# A nanobody against a Pedobacter histidine phosphatase family protein

A loop tyrosine, flanked by a proline and a lysine, marked the site studied on this histidine phosphatase family protein from Pedobacter.

Target sequence: MKKLLFFLGCFLVLQQAFAQHSTTVYIVRHAEKQTQDKKNQDPSLNELGKQRAEDLKTYLAKEKIGHIFTTPYKRNQETAAPLAKHLDLGIEFYEAHDTAFLAKRVKQELVGKRILVVGHSNTVIKIAEALGAKLSLKELQEEDYDFIIQLKIKGDKVKSQIKHFGKVHHSSSI

Starting nanobody: QVQLQESGGGLVQAGGSLRLSCAASGSDLSNYFMGWYRQAPGKQREFVAISYLDTANYAGSVKGRFTISRDNAKNTVYLQMNSLEPEDTAVYYCNVQNELQGYWGQGTQVTVSA

Computed backbone of the complex, before any changes:
Amino acid sequence: MKKLLFFLGCFLVLQQAFAQHSTTVYIVRHAEKQTQDKKNQDPSLNELGKQRAEDLKTYLAKEKIGHIFTTPYKRNQETAAPLAKHLDLGIEFYEAHDTAFLAKRVKQELVGKRILVVGHSNTVIKIAEALGAKLSLKELQEEDYDFIIQLKIKGDKVKSQIKHFGKVHHSSSI
Amino acid sequence: QVQLQESGGGLVQAGGSLRLSCAASGSDLSNYFMGWYRQAPGKQREFVAISYLDTANYAGSVKGRFTISRDNAKNTVYLQMNSLEPEDTAVYYCNVQNELQGYWGQGTQVTVSA
Repeated sequence: MKKLLFFLGCFLVLQQAFAQHSTTVYIVRHAEKQTQDKKNQDPSLNELGKQRAEDLKTYLAKEKIGHIFTTPYKRNQETAAPLAKHLDLGIEFYEAHDTAFLAKRVKQELVGKRILVVGHSNTVIKIAEALGAKLSLKELQEEDYDFIIQLKIKGDKVKSQIKHFGKVHHSSSI
Repeated sequence: QVQLQESGGGLVQAGGSLRLSCAASGSDLSNYFMGWYRQAPGKQREFVAISYLDTANYAGSVKGRFTISRDNAKNTVYLQMNSLEPEDTAVYYCNVQNELQGYWGQGTQVTVSA
């Protein structure tokens, strides 16, 4: 009887330990892009965007990021590139319009990991909501480049924070 | 409305080759990203390859073995898959996207036997 109760107690403690693992997700829009060729649907970063990519690296350098996701667009890859190089990480691609798939992968395959996601103005809020965040914003505006959304996911609980990084660049709401 | 039709899947022995095709209809797609994703049994869908204009990007697991190409006159994207291994077994999905819209095919099964 004592041995059975001991094994049952150890099993319960192990289950609680796994349920307490926290997944951390940082979500940003791609940095500022070149705009001189309006027909180019895949522009690179401009000079301000290159500096913002370096600022993202500085912001996350000590956060122990283990996975980096971008869309295949040049501006998204270039936004993550300084951090990816600094950490010697590969970039994983996701499809820009399938935010539910990305959320499912994170929640099912990357529990306990620390993750950077680079999205688009019309997707970063949707990605956060698919991960379980409750945010009042529906999407970022075209002028919104300095937001970083931090999610902490523990089981079915999600805590979210919206912060800023690098040089100020976001819309003035009236 | 864009419609995508994949073809060219099937059963092949390890070390063999297959060529997938994805024909698009309903719009001129010459200025879209066109590419391939796959979903293996029990796994989530993963990126394989994508093409935009003269550029291509590949997942690390297929680089050097798979080649994406496109024929804009036919609105068609191809995936040449060489040196196939059992780990390449999956449903392969065609994807077409721009900043506003993304479209998926229904998928074609590729099975690589040992």

All structures and outcomes here were computed predictions, plausible but untested by experiment. Numbering is sequential along each chain, with no antibody scheme applied.

## The CDRs and the target's loops

The first candidate combined I50P/G102Y. Binder Ile50 rested on target Pro72, while Gly102 in CDR3 grazed target Glu95 and His97. Were the binder to adopt both, the predicted result would be a large loss of binding. No reliable pose emerged; proline may have distorted its strand, or tyrosine may have lacked room.

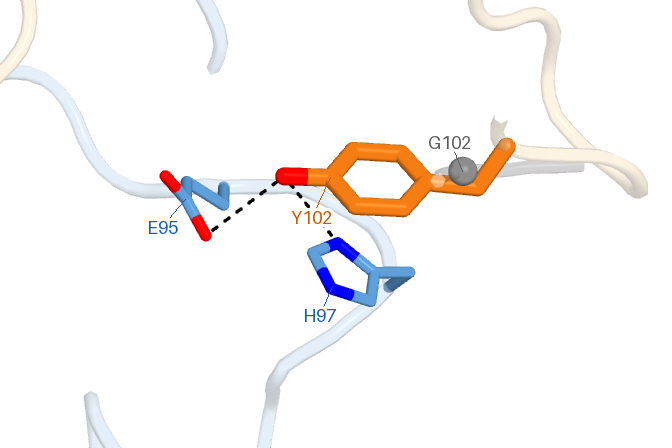
G102Y beside target Glu95 and His97, with the old side chain gray, the new one orange and target residues blue. Each close-up shows one of several predicted models, with close polar atoms joined by dashes; a bond that most other predictions lack is treated as absent in the text.

In Y52K/N98I, binder Tyr52 had lain against target Gln41 and Asp42, and binder Asn98 had made backbone hydrogen bonds with target Tyr73 and His97. The computed outcome was a severe loss of engagement. The nanobody could not be placed with confidence, leaving no contacts to explain why.

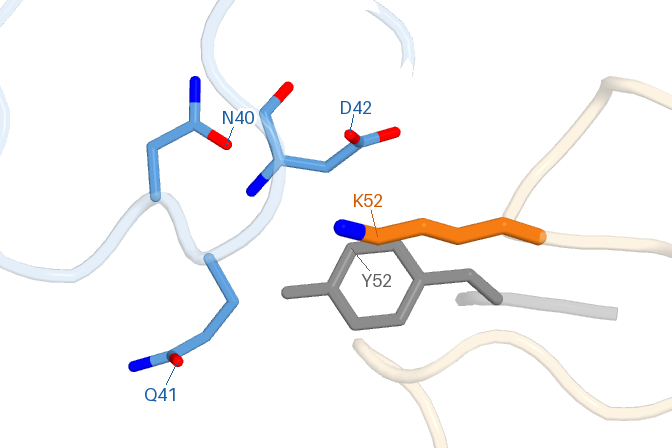
Y52K near target Asn40, Gln41 and Asp42.

F33V replaced a CDR1 ring that met target Asp42 and Tyr73. With it in place, modelled engagement was worse than for the running best. Valine touched target Pro72 instead, and binder Tyr37 left target Glu95. Binder Ile50 and Tyr52 gained packing, apparently too little to replace the ring.

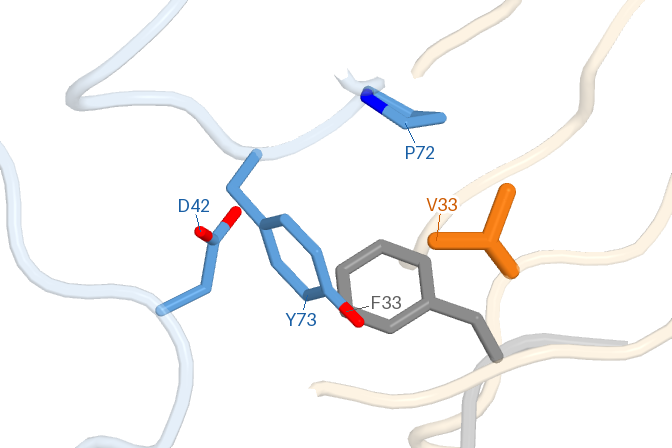
F33V with target Asp42, Pro72 and Tyr73.

L100F enlarged a CDR3 residue that only brushed target His97. The prediction placed it about level with the running best, and it was not kept. Phenylalanine made the same glancing contact, suggesting that its bulk went unused.

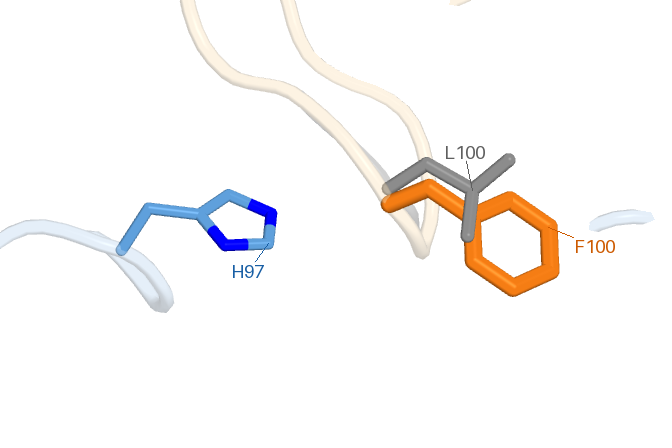
L100F beside target His97.

F33E put an acid where the binder's ring had met target Asp42 and Tyr73. It seemed to hurt predicted binding badly, and no dependable pose remained. Lost aromatic packing and repulsion from target Asp42 were plausible causes.

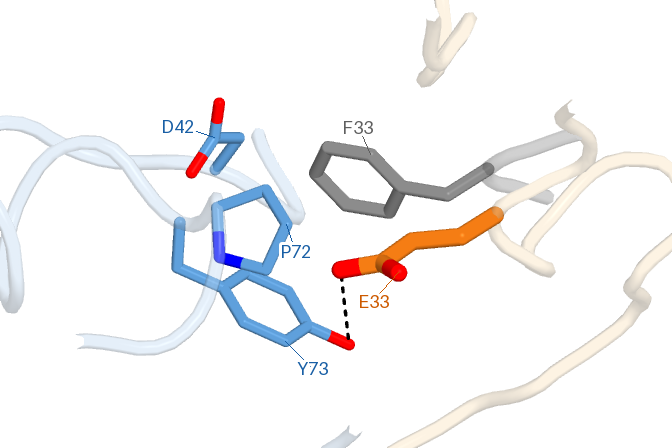
F33E with target Asp42, Pro72 and Tyr73.

N98L/L100T altered binder Asn98, with its backbone bonds to target Tyr73 and His97, and binder Leu100, at the edge of that histidine. The predicted effect was reduced engagement. Leucine lost those bonds and leaned on target Gln41, while threonine stayed marginal. CDR3 may have shifted, though neither substitution was tested alone.

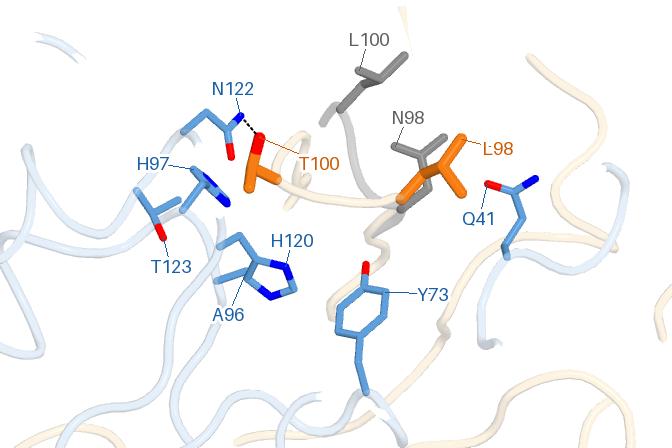
N98L/L100T among target residues including Gln41, Tyr73 and His97.

N95F/G102D changed two CDR3 residues that skimmed target Glu95, the glycine also skimming target His97. Were the binder to carry them, weaker binding would be expected. Phenylalanine found no lasting partner, aspartate sat close to target Glu95, and binder Asn98 lost its bond to target His97. Repulsion between the acids probably contributed.

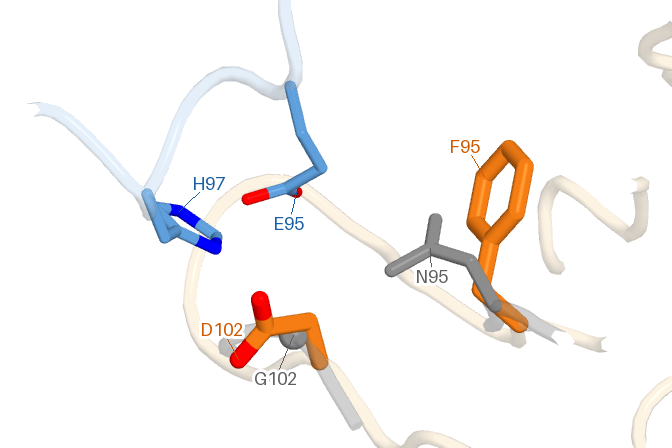
N95F/G102D near target Glu95 and His97.

## CDR2 and the surface around target Asp42 and Lys74

Y52F/L100A removed the hydroxyl from the binder ring on target Gln41 and Asp42, and shortened the leucine near target His97. The outcome for predicted engagement was an improvement, and this became the running best. Binder Phe52 kept both partners and added target Tyr73, while the alanine remained peripheral. Binder Phe33 traded target Asp42 for Pro72, and binder Asn98 lost its bond to target His97. The rings may have settled better, but credit could not be divided between the substitutions.

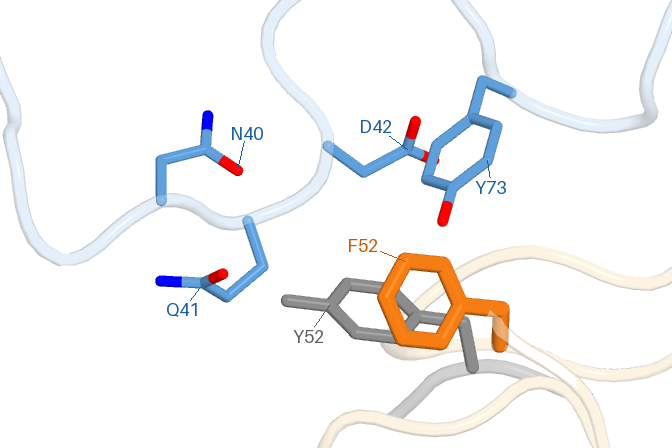
Y52F with target Asn40, Gln41, Asp42 and Tyr73.

F52L/D54L replaced that ring on target Gln41, Asp42 and Tyr73, along with binder Asp54, which formed a salt bridge to target Lys74. With both in place, computed engagement was far worse. Binder Leu52 scarcely reached target Asp42, and binder Leu54 had no stable contact. The lost packing and charge pairing likely outweighed gains elsewhere, including a bridge from binder Arg45 to target Asp98.

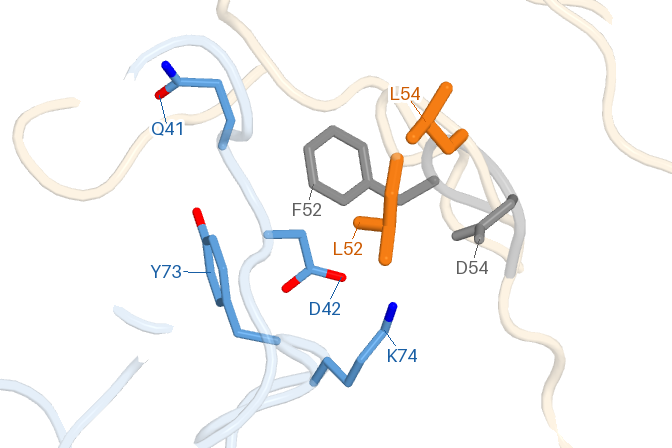
F52L/D54L with target Gln41, Asp42, Tyr73 and Lys74.

F52W/N98E enlarged the same ring and changed binder Asn98, by then only lightly touching target Tyr73, Ala96 and His97. The prediction put it far below the running best. Tryptophan packed and hydrogen-bonded with target Asp42 but left Gln41 and Tyr73, while glutamate regained backbone bonds to target Tyr73 and His97. Excess bulk or added charge may have cost more than those bonds supplied.

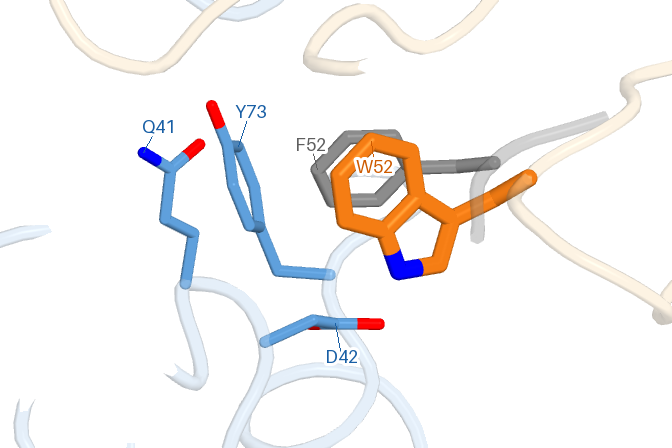
F52W beside target Gln41, Asp42 and Tyr73.

In N57Y/Q101A, binder Asn57 had rested on target Phe93, and binder Gln101 had grazed target His97. The pair appeared to help predicted binding and was carried forward. Tyrosine spanned target Gln77 and Phe93, and alanine made a backbone hydrogen bond to target His97. Broader packing, a closer CDR3 or both could have been responsible.

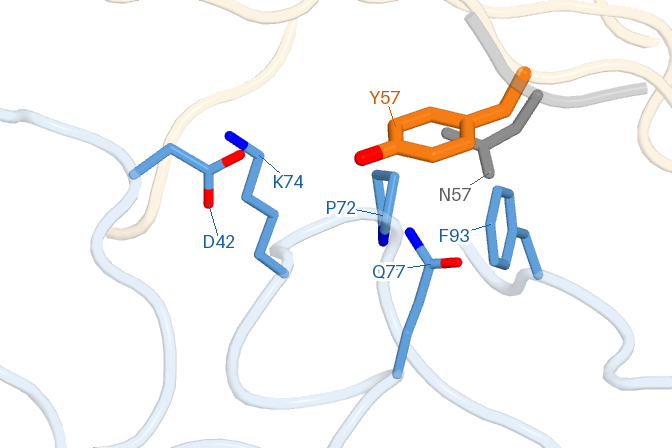
N57Y among target residues including Gln77 and Phe93.

## The surroundings of target Tyr73 and His97

F33W expanded the binder ring lying on target Pro72 and Tyr73. Modelled engagement was comparable to the running best, which was retained. Tryptophan added target Asp42, but binder Glu99 lost its hydrogen bond and packing with target His120, perhaps cancelling the gain.

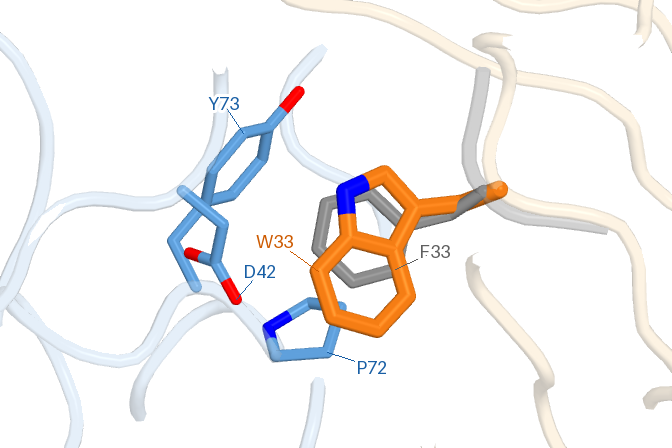
F33W with target Asp42, Pro72 and Tyr73.

F33W/T55Y repeated that expansion and changed binder Thr55, which just reached target Lys74. Were both adopted, predicted binding would fall sharply. Tyrosine packed and hydrogen-bonded with that lysine, and tryptophan spread to target Thr71 and Ala96. However, binder Glu99 lost its salt bridge to target Arg75 and backbone bond to target Tyr73. Since F33W alone was neutral, T55Y or the combination probably displaced CDR3.

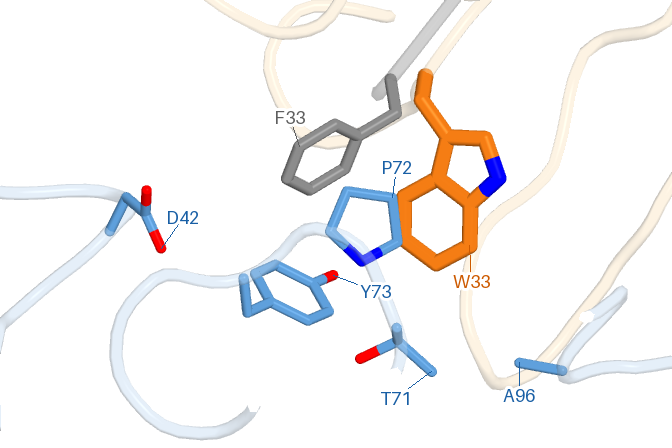
F33W with target Asp42, Thr71, Pro72, Tyr73 and Ala96.

T55D/A101Y replaced the threonine near target Lys74 and the alanine bonded to target His97. The computed outcome was essentially no change, and neither was kept. Aspartate paired with target Lys74 but approached the like-charged Asp42; the backbone bond to target His97 passed to binder Gly102. These trades plausibly balanced.

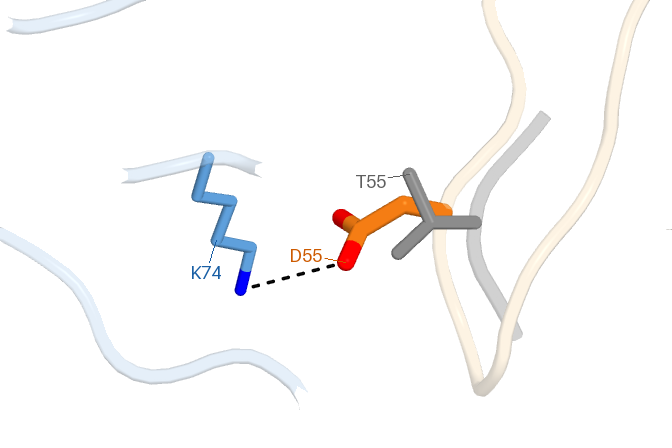
T55D beside target Lys74.

N31D put a charge on a CDR1 residue in faint contact with target Gln41. With it in place, predicted engagement was better, making this the running best. Aspartate only brushed target Gln41 and Tyr73, so the benefit was probably indirect: binder Tyr37 gained packing with target Phe101, binder Gln97 reached target Pro72, and binder Trp104 hydrogen-bonded to target Asp98.

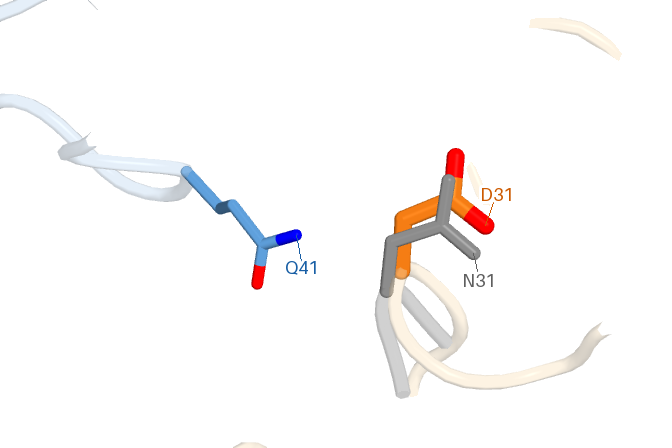
N31D near target Gln41.

Y57T/A101S exchanged the binder ring spanning target Gln77 and Phe93 and the alanine bonded to target His97. The prediction placed it far beneath the running best. Serine preserved the backbone bond, but threonine kept only target Phe93. Binder Tyr37 and Trp104 lost their new contacts, and binder Glu99 lost a backbone bond to target Asn122. The missing ring was the likelier cause, though it was not isolated.

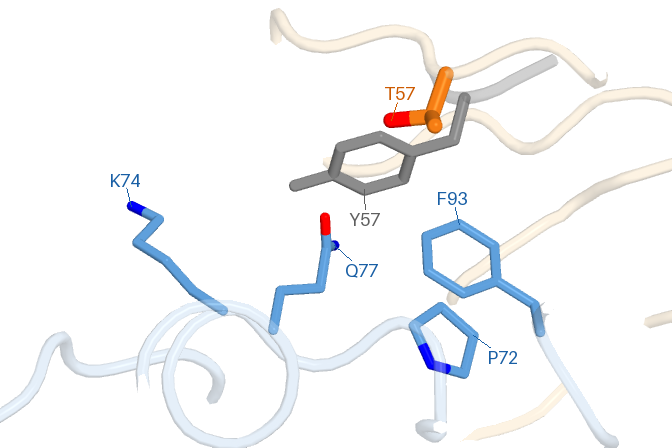
Y57T with target Pro72, Lys74, Gln77 and Phe93.

## The whole interface

The best design carried N31D/Y52F/N57Y/L100A/Q101A. It had a confidently modelled interface and was predicted to bind far better than the starting nanobody.

Final sequence: QVQLQESGGGLVQAGGSLRLSCAASGSDLSDYFMGWYRQAPGKQREFVAISFLDTAYYAGSVKGRFTISRDNAKNTVYLQMNSLEPEDTAVYYCNVQNEAAGYWGQGTQVTVSA

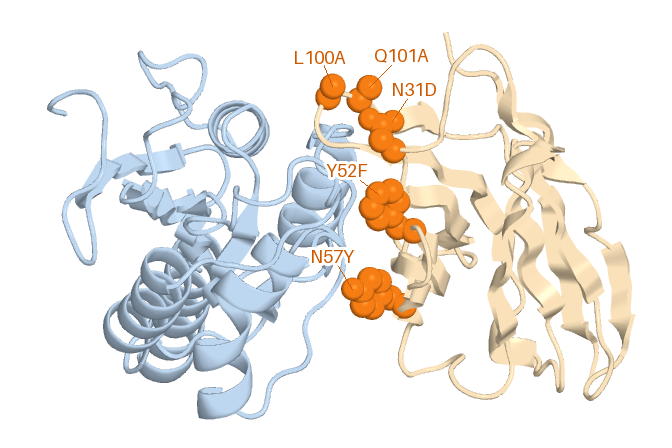
The final complex, with the target pale blue, the binder pale orange and the substituted side chains as orange spheres.

The predictions favored aromatic binder residues at three positions: Phe33 on target Pro72 and Tyr73, Phe52 on target Gln41 and Asp42, and Tyr57 across target Gln77 and Phe93. In CDR3, they favored Glu99 paired with target Arg75 and backbone bonds to target His97, with alanine sufficient at binder positions 100 and 101. Aspartate suited binder position 31. Framework Tyr37, Arg45 and Trp104 covered target Phe101, and framework Gln44 and Phe47 extended the interface, though none was varied.

The predictions disfavored valine or glutamate at binder position 33. Evidence from paired substitutions also argued against proline at 50, lysine, leucine or tryptophan at 52, losing the acid at 54, shrinking 57, replacing binder Asn98, combining large rings at 33 and 55, and placing an acid beside target Glu95.